# Side-chain changes in a minibinder against a VapC9 PIN-like protein

A valine set among lysines on a helix marked the binding site on the target, a VapC9 PIN-like domain-containing protein from Nitrososphaerota.

Target sequence: MKVLFDASFLMLSAELGKDLISLAEDAIGEKIEPYILCDSIEELKAISKHRGKRASLAKVALKLAEKMTLIKLDLEEALEVDEKLLRASRMHGLILATIDSKLMKKARETGIPVLSVGRGLKIRLEGIIP

Starting 72-residue minibinder: SEIRDRTRFVEFLARYFGESPRLARLIERMRSLIRRIREARADGDSEEARRLLRELREVYQRFLEAVAESDQ

Structure prediction before any mutation:
């Protein structure tokens, strides 16, 4: 099952000190093939340049991303990362993994399946799964 | 299970952060706590397992602080 992860999902995994990808695999009963955008890597790098705990979480999140398949959208226009995530998910038939509620709402409205983590670390898989 | 997910995460930390002696000591402490949690669960000692889980979270917070301090 092919899943595109955003920075928010990896930052949560780092914050909790848990392998949320493995937790999601256990809950769904399927292996996850993880993808990430170049833009999400750049977001994490920008956070990691600051000082403090959030920067440490971003450094951990960047290491989580190292084994993911990288997607680069070669677009001339300056799209927001959320729009790039939606476009990449549609173009490559990916499930979008995020904890950002605005992004989840937009994915649902445009027919992109969503993998999210709710209260109590409940894995939620929503939408039409390819 | 929660302990399996945390075990996998600690082994990931060892792989990518284990070269720093300070971080390696914190990682080893996290490994030791995981072993003790498994033992407490095998003994049916739910209270001890929960106490050790709290300690594991605290050691992880110290690990994150140590990562931040390495950026001098």

All structures were predicted, and every effect came from comparing computed interfaces rather than from measurement. Each candidate was compared with the parent sequence, the best design at that point.

## p.Glu2His

Binder Glu2, in helix 1, lay against target Lys18 and formed a salt bridge with it. Histidine was predicted to be tolerated, but brought no gain and was not kept. His2 had no consistent target contact, suggesting that the bridge was dispensable.

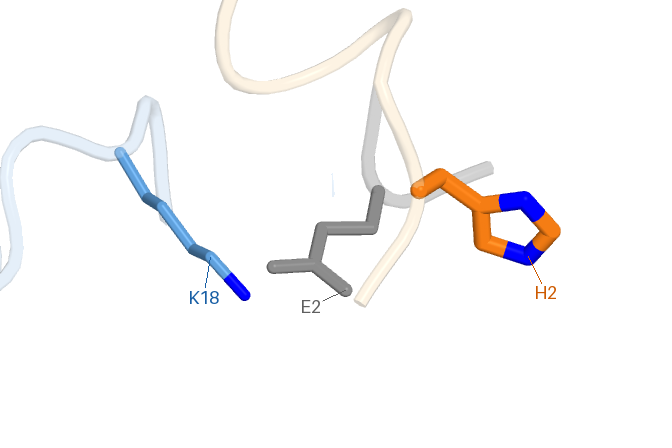
The p.Glu2His change near target Lys18, with the old side chain gray, the new one orange and target residues blue. These views use one predicted model apiece and draw its polar contacts as dashes; the text goes by what most predictions agree on, which may be fewer bonds.

## p.Phe12Val

Phe12, in binder helix 1, rested on target Val60, Lys63 and Leu64. Predicted binding was weaker with valine. Of these partners, Val12 reached only Leu64, probably being too short to cover the patch.

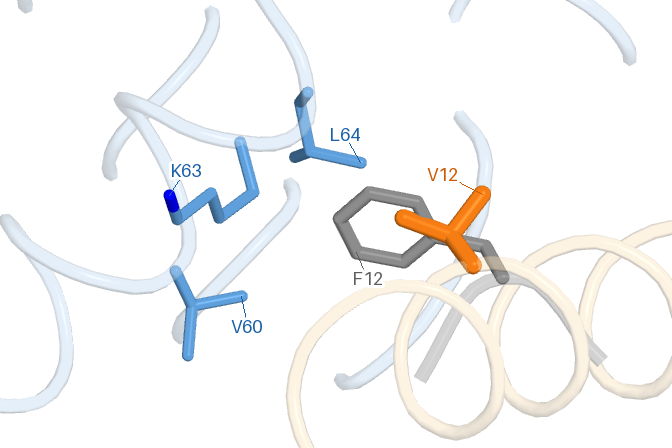
The p.Phe12Val change beside target Val60, Lys63 and Leu64.

## p.Phe12Tyr

This candidate added a hydroxyl to the same ring over target Val60, Lys63 and Leu64. The change was predicted to be severely damaging. Tyr12 touched Leu64 and Lys67 but left Val60 and Lys63, perhaps shifting to avoid burying its polar tip.

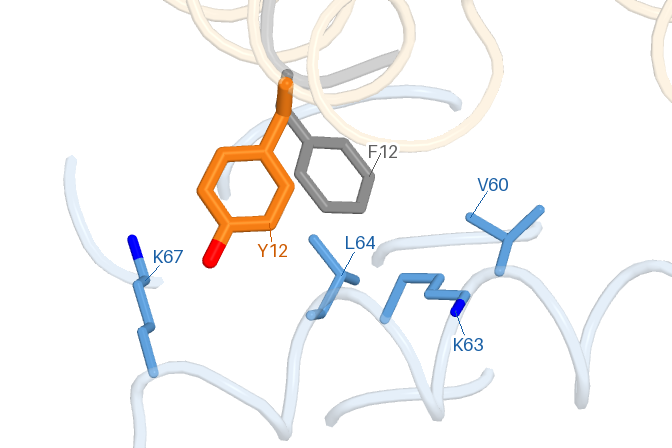
The p.Phe12Tyr change with target Val60, Lys63, Leu64 and Lys67.

## p.Phe63Tyr

Binder Phe63, in helix 3, only grazed target Val60. Tyrosine made predicted binding much weaker. Tyr63 had no stable target contact, while binder Phe12 lost its packing against Val60 and binder Leu64 its packing against target Ser56. The hydroxyl may have disturbed the binder's internal packing, displacing these side chains.

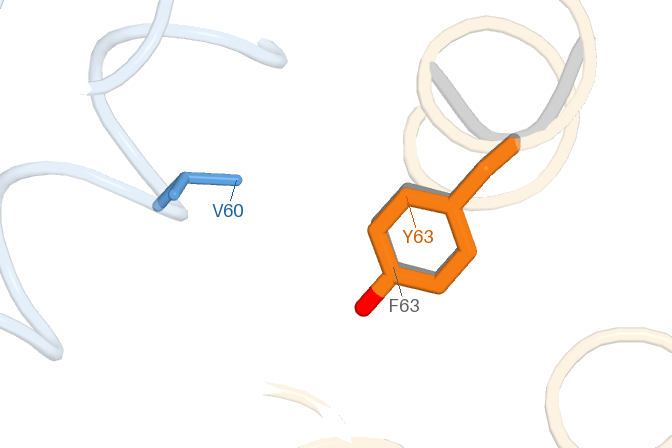
The p.Phe63Tyr change near target Val60.

## p.Phe63Ala

Alanine removed the binder ring that brushed target Val60. This was predicted to be highly damaging, and the complex could not be modelled reliably. Together with the tyrosine result, this suggested that Phe63 supported the binding face from within.

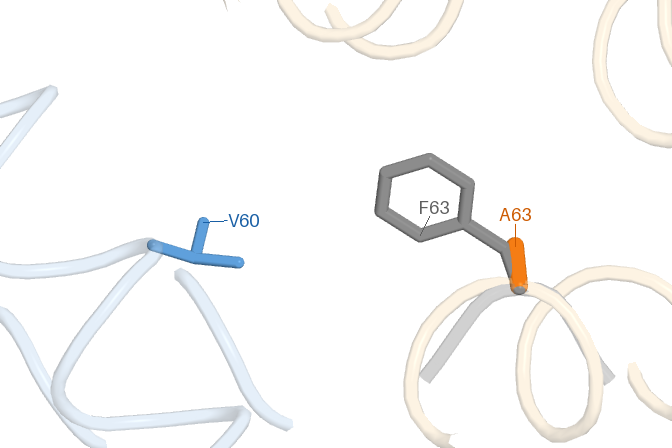
The p.Phe63Ala change near target Val60.

## p.Leu64Phe

The binder's Leu64, in helix 3, nestled against target Ser56 and Leu57, its backbone hydrogen-bonded to Ser56. Predicted binding was far weaker with phenylalanine. No dependable arrangement of the complex emerged, so crowding by the larger, rigid ring remained only a possible cause.

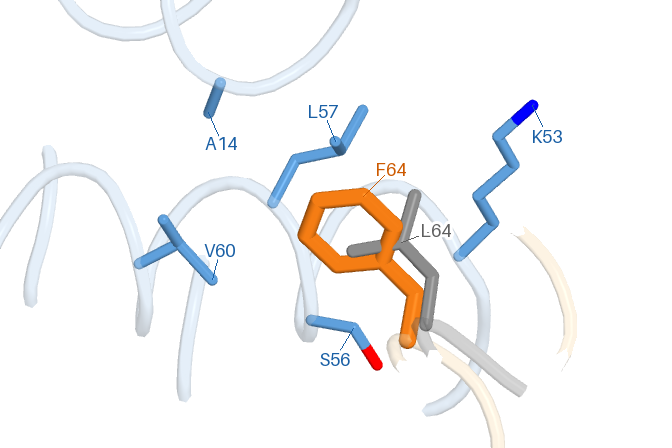
The p.Leu64Phe change among target Ala14, Lys53, Ser56, Leu57 and Val60.

## p.Phe12Trp

Tryptophan enlarged the binder ring that covered target Val60, Lys63 and Leu64. The candidate showed much weaker predicted binding. Trp12 kept those partners, but binder Phe9 lost target Val60 and Leu64, and binder Arg8 no longer packed against target Ser22. The extra bulk probably pushed its neighbours out of place.

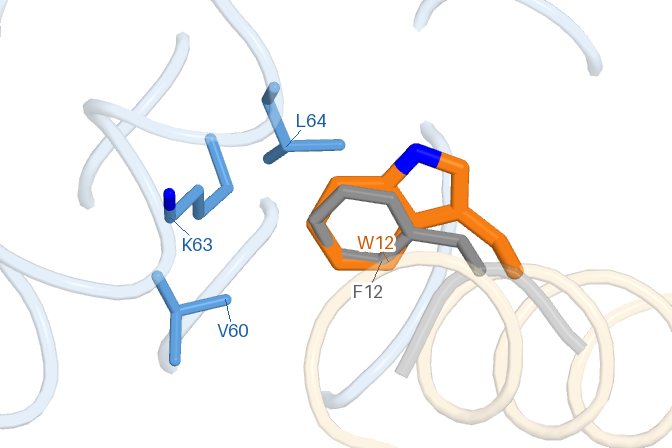
The p.Phe12Trp change beside target Val60, Lys63 and Leu64.

## p.Phe9Met

Phe9, in binder helix 1, spanned the target's loop residues Gly17 and Lys18 and helical Val60 and Leu64. Methionine was predicted to be damaging. Met9 kept all but Val60, which binder Phe12 also lost. A flexible chain apparently filled this space less well than a flat ring.

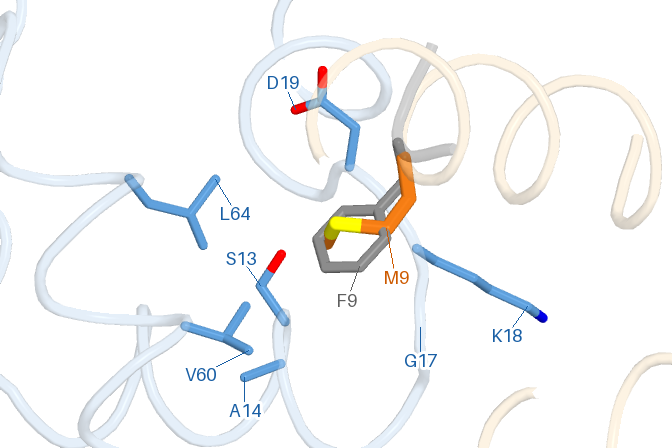
The p.Phe9Met change among target residues including Gly17, Lys18, Val60 and Leu64.

## p.Arg4His

Binder Arg4, in helix 1, formed a salt bridge with target Asp26. Histidine left predicted binding essentially unchanged, and the parent sequence stood. His4 scarcely reached Asp26, so this ion pair probably contributed little.

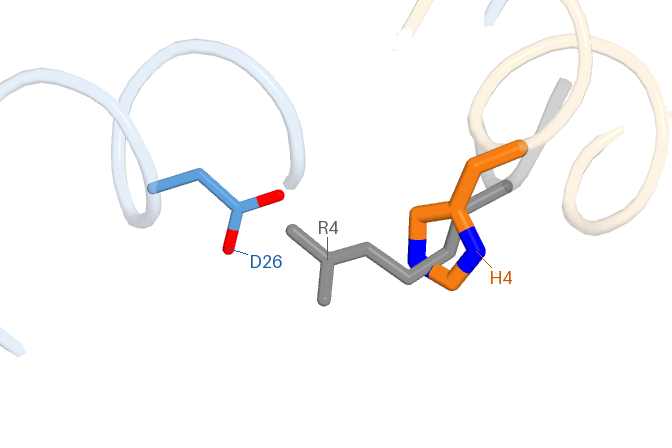
The p.Arg4His change near target Asp26.

## p.Glu2Leu

Leucine replaced the binder glutamate paired with target Lys18. Weaker predicted binding followed. Leu2 made only glancing contact with Lys18, and binder Arg6 lost its hydrogen bond to the backbone of target Leu16. Because histidine had given up the salt bridge without penalty, the lost hydrogen bond or leucine's nonpolar character seemed the likelier cause.

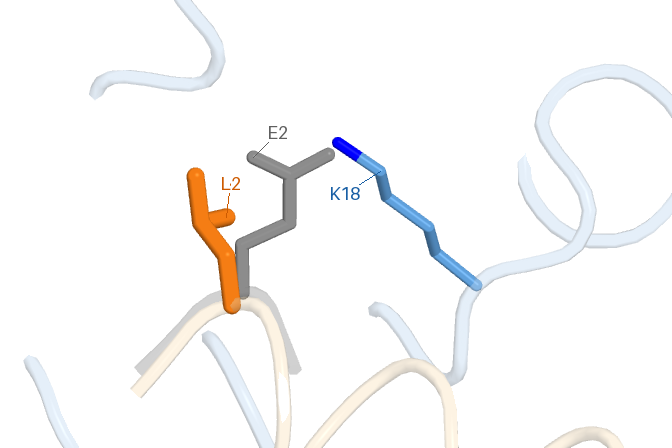
The p.Glu2Leu change near target Lys18.

## p.Ser70Ala

Ser70, late in binder helix 3, had no persistent target contact. Alanine was predicted to be tolerated, without benefit, so the starting design remained the parent sequence. Ala70 likewise found no steady partner, consistent with a position outside the interface.

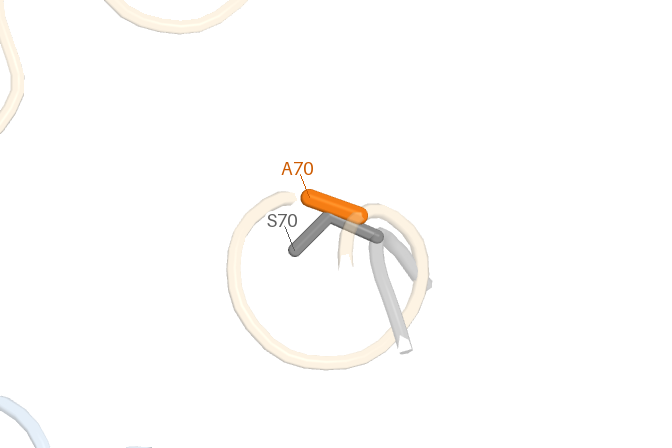
The p.Ser70Ala change, with no target residue near enough to draw.

## p.Ala68Asp

Binder Ala68, in helix 3, touched target Gly52 and made a backbone hydrogen bond to Ser56. Aspartate was predicted to be advantageous and entered the parent sequence. Asp68 retained those contacts, packed and formed a salt bridge with target Arg51, and hydrogen-bonded to the Gly52 backbone. Its short carboxylate appeared to suit both the charge and the accessible backbone of this loop.

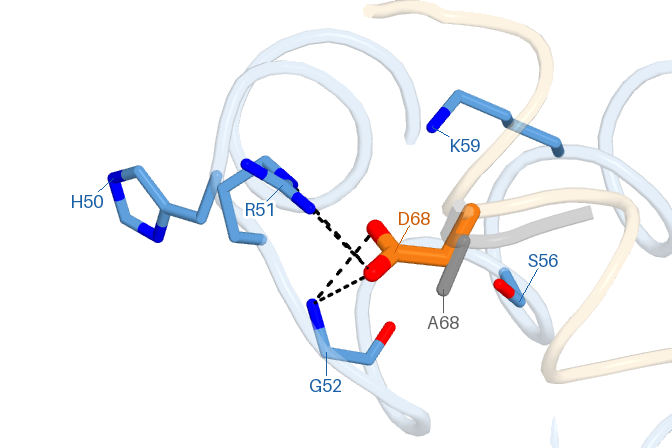
The p.Ala68Asp change with target His50, Arg51, Gly52, Ser56 and Lys59.

## p.Tyr16His

Tyr16, in binder helix 1, leaned on target Lys63. Predicted binding was stronger with histidine, which was carried forward. His16 still lay against Lys63, and binder Leu64 gained contact with target Lys53. The local contacts did not explain the improvement.

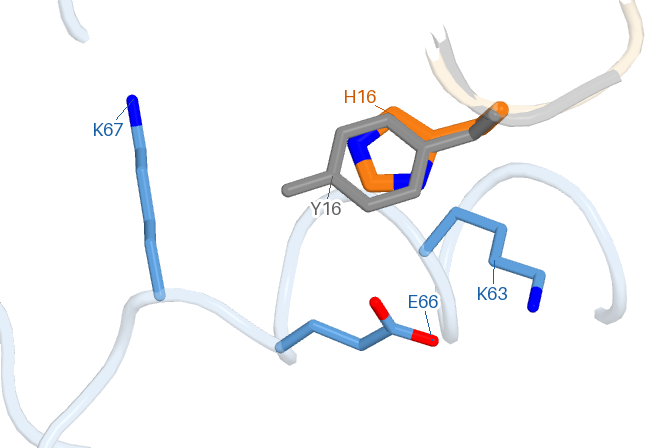
The p.Tyr16His change beside target Lys63, Glu66 and Lys67.

## p.Phe9Asp

In the updated parent sequence, binder Phe9 contacted target Gly17, Lys18 and Leu64. Placing aspartate there was predicted to be severely damaging. Asp9 gained a salt bridge to Lys18 and a hydrogen bond to the backbone of target Asp19, but lost Leu64. Binder Glu2 and Arg4 also lost their salt bridges. The new polar bonds presumably could not replace the ring's nonpolar packing.

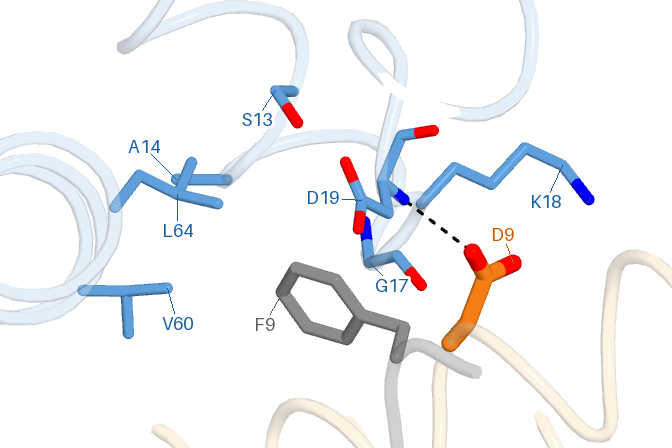
The p.Phe9Asp change among target residues including Gly17, Lys18, Asp19 and Leu64.

## p.Asp5Ala

Binder Asp5, in helix 1, sat on target Leu23, close to the like charge of Asp26. Alanine gave stronger predicted binding and was retained. Ala5 stayed on Leu23 and formed a backbone-to-backbone hydrogen bond with target Asp19. Binder Arg8 exchanged a salt bridge to Asp26 for contacts with target Asp19 and Ser22, and binder Phe9 reached target Ala14. Relief of repulsion and a better match to leucine were the likelier reasons, since the same backbone bond had also appeared in candidates with weaker predicted binding.

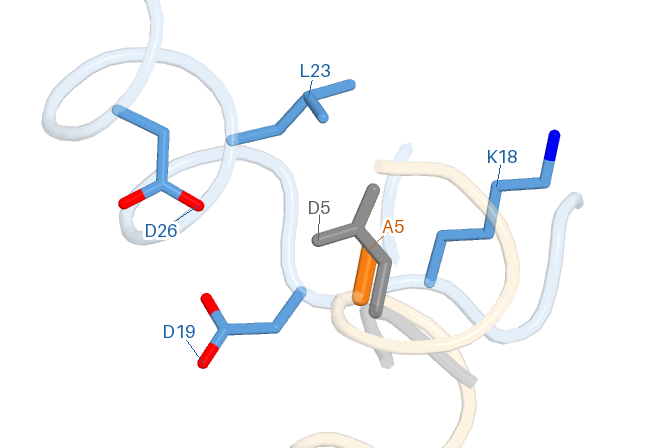
The p.Asp5Ala change with target Lys18, Asp19, Leu23 and Asp26.

## p.Gln61Glu

Gln61, in binder helix 3, hydrogen-bonded to target Lys53. Predicted binding stayed about level with glutamate, which was not adopted. Glu61 lay against Lys53 in a salt bridge, whose benefit may have been offset by the cost of removing water from the charges.

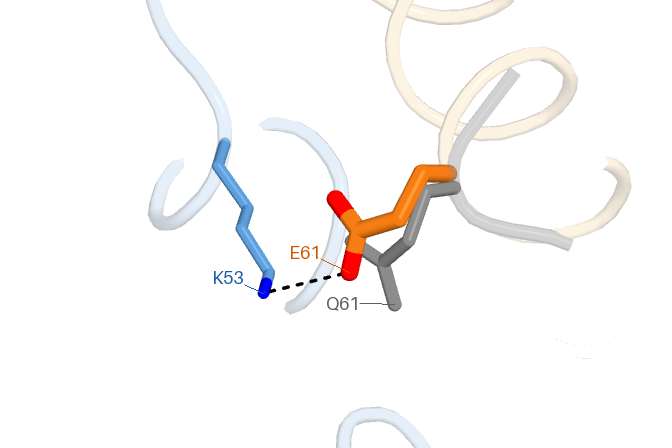
The p.Gln61Glu change near target Lys53.

## p.Asp5Ala, p.Tyr16His and p.Ala68Asp together

The best design combined these changes and had much stronger predicted binding than the start. In its confidently modelled interface, binder His16 also hydrogen-bonded to target Glu66.

Final sequence: SEIRARTRFVEFLARHFGESPRLARLIERMRSLIRRIREARADGDSEEARRLLRELREVYQRFLEAVDESDQ

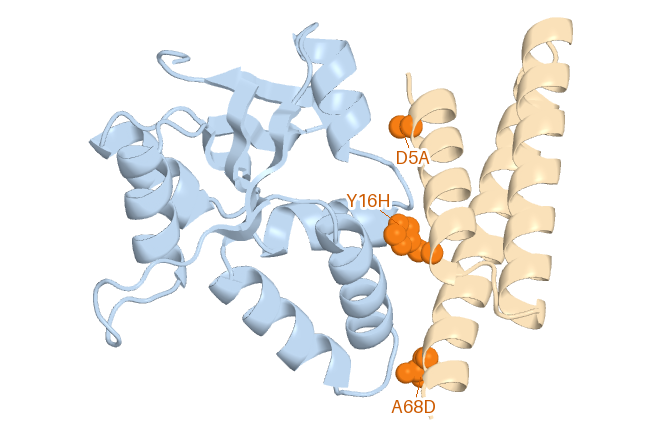
The whole final complex, with the target pale blue, the binder pale orange and the changed side chains Ala5, His16 and Asp68 as orange spheres.

The predictions favored a closely fitted nonpolar centre: phenylalanines at binder positions 9 and 12 over target Val60 and Leu64, leucine at binder position 64 against target Ser56 and Leu57, and binder Phe63 as a probable internal support. Every replacement tried at these positions, whether smaller, larger or more polar, was predicted to be damaging.

Around that centre, they favored aspartate at binder position 68 facing target Arg51, histidine at 16 beside target Lys63, and a small, uncharged residue at 5 in place of an acid near target Asp26. Binder positions 2, 4 and 61 accepted the polar alternatives tried, although leucine at 2 was disfavored. Adding a salt bridge did not by itself ensure stronger predicted binding, and trading central packing for one was strongly disfavored.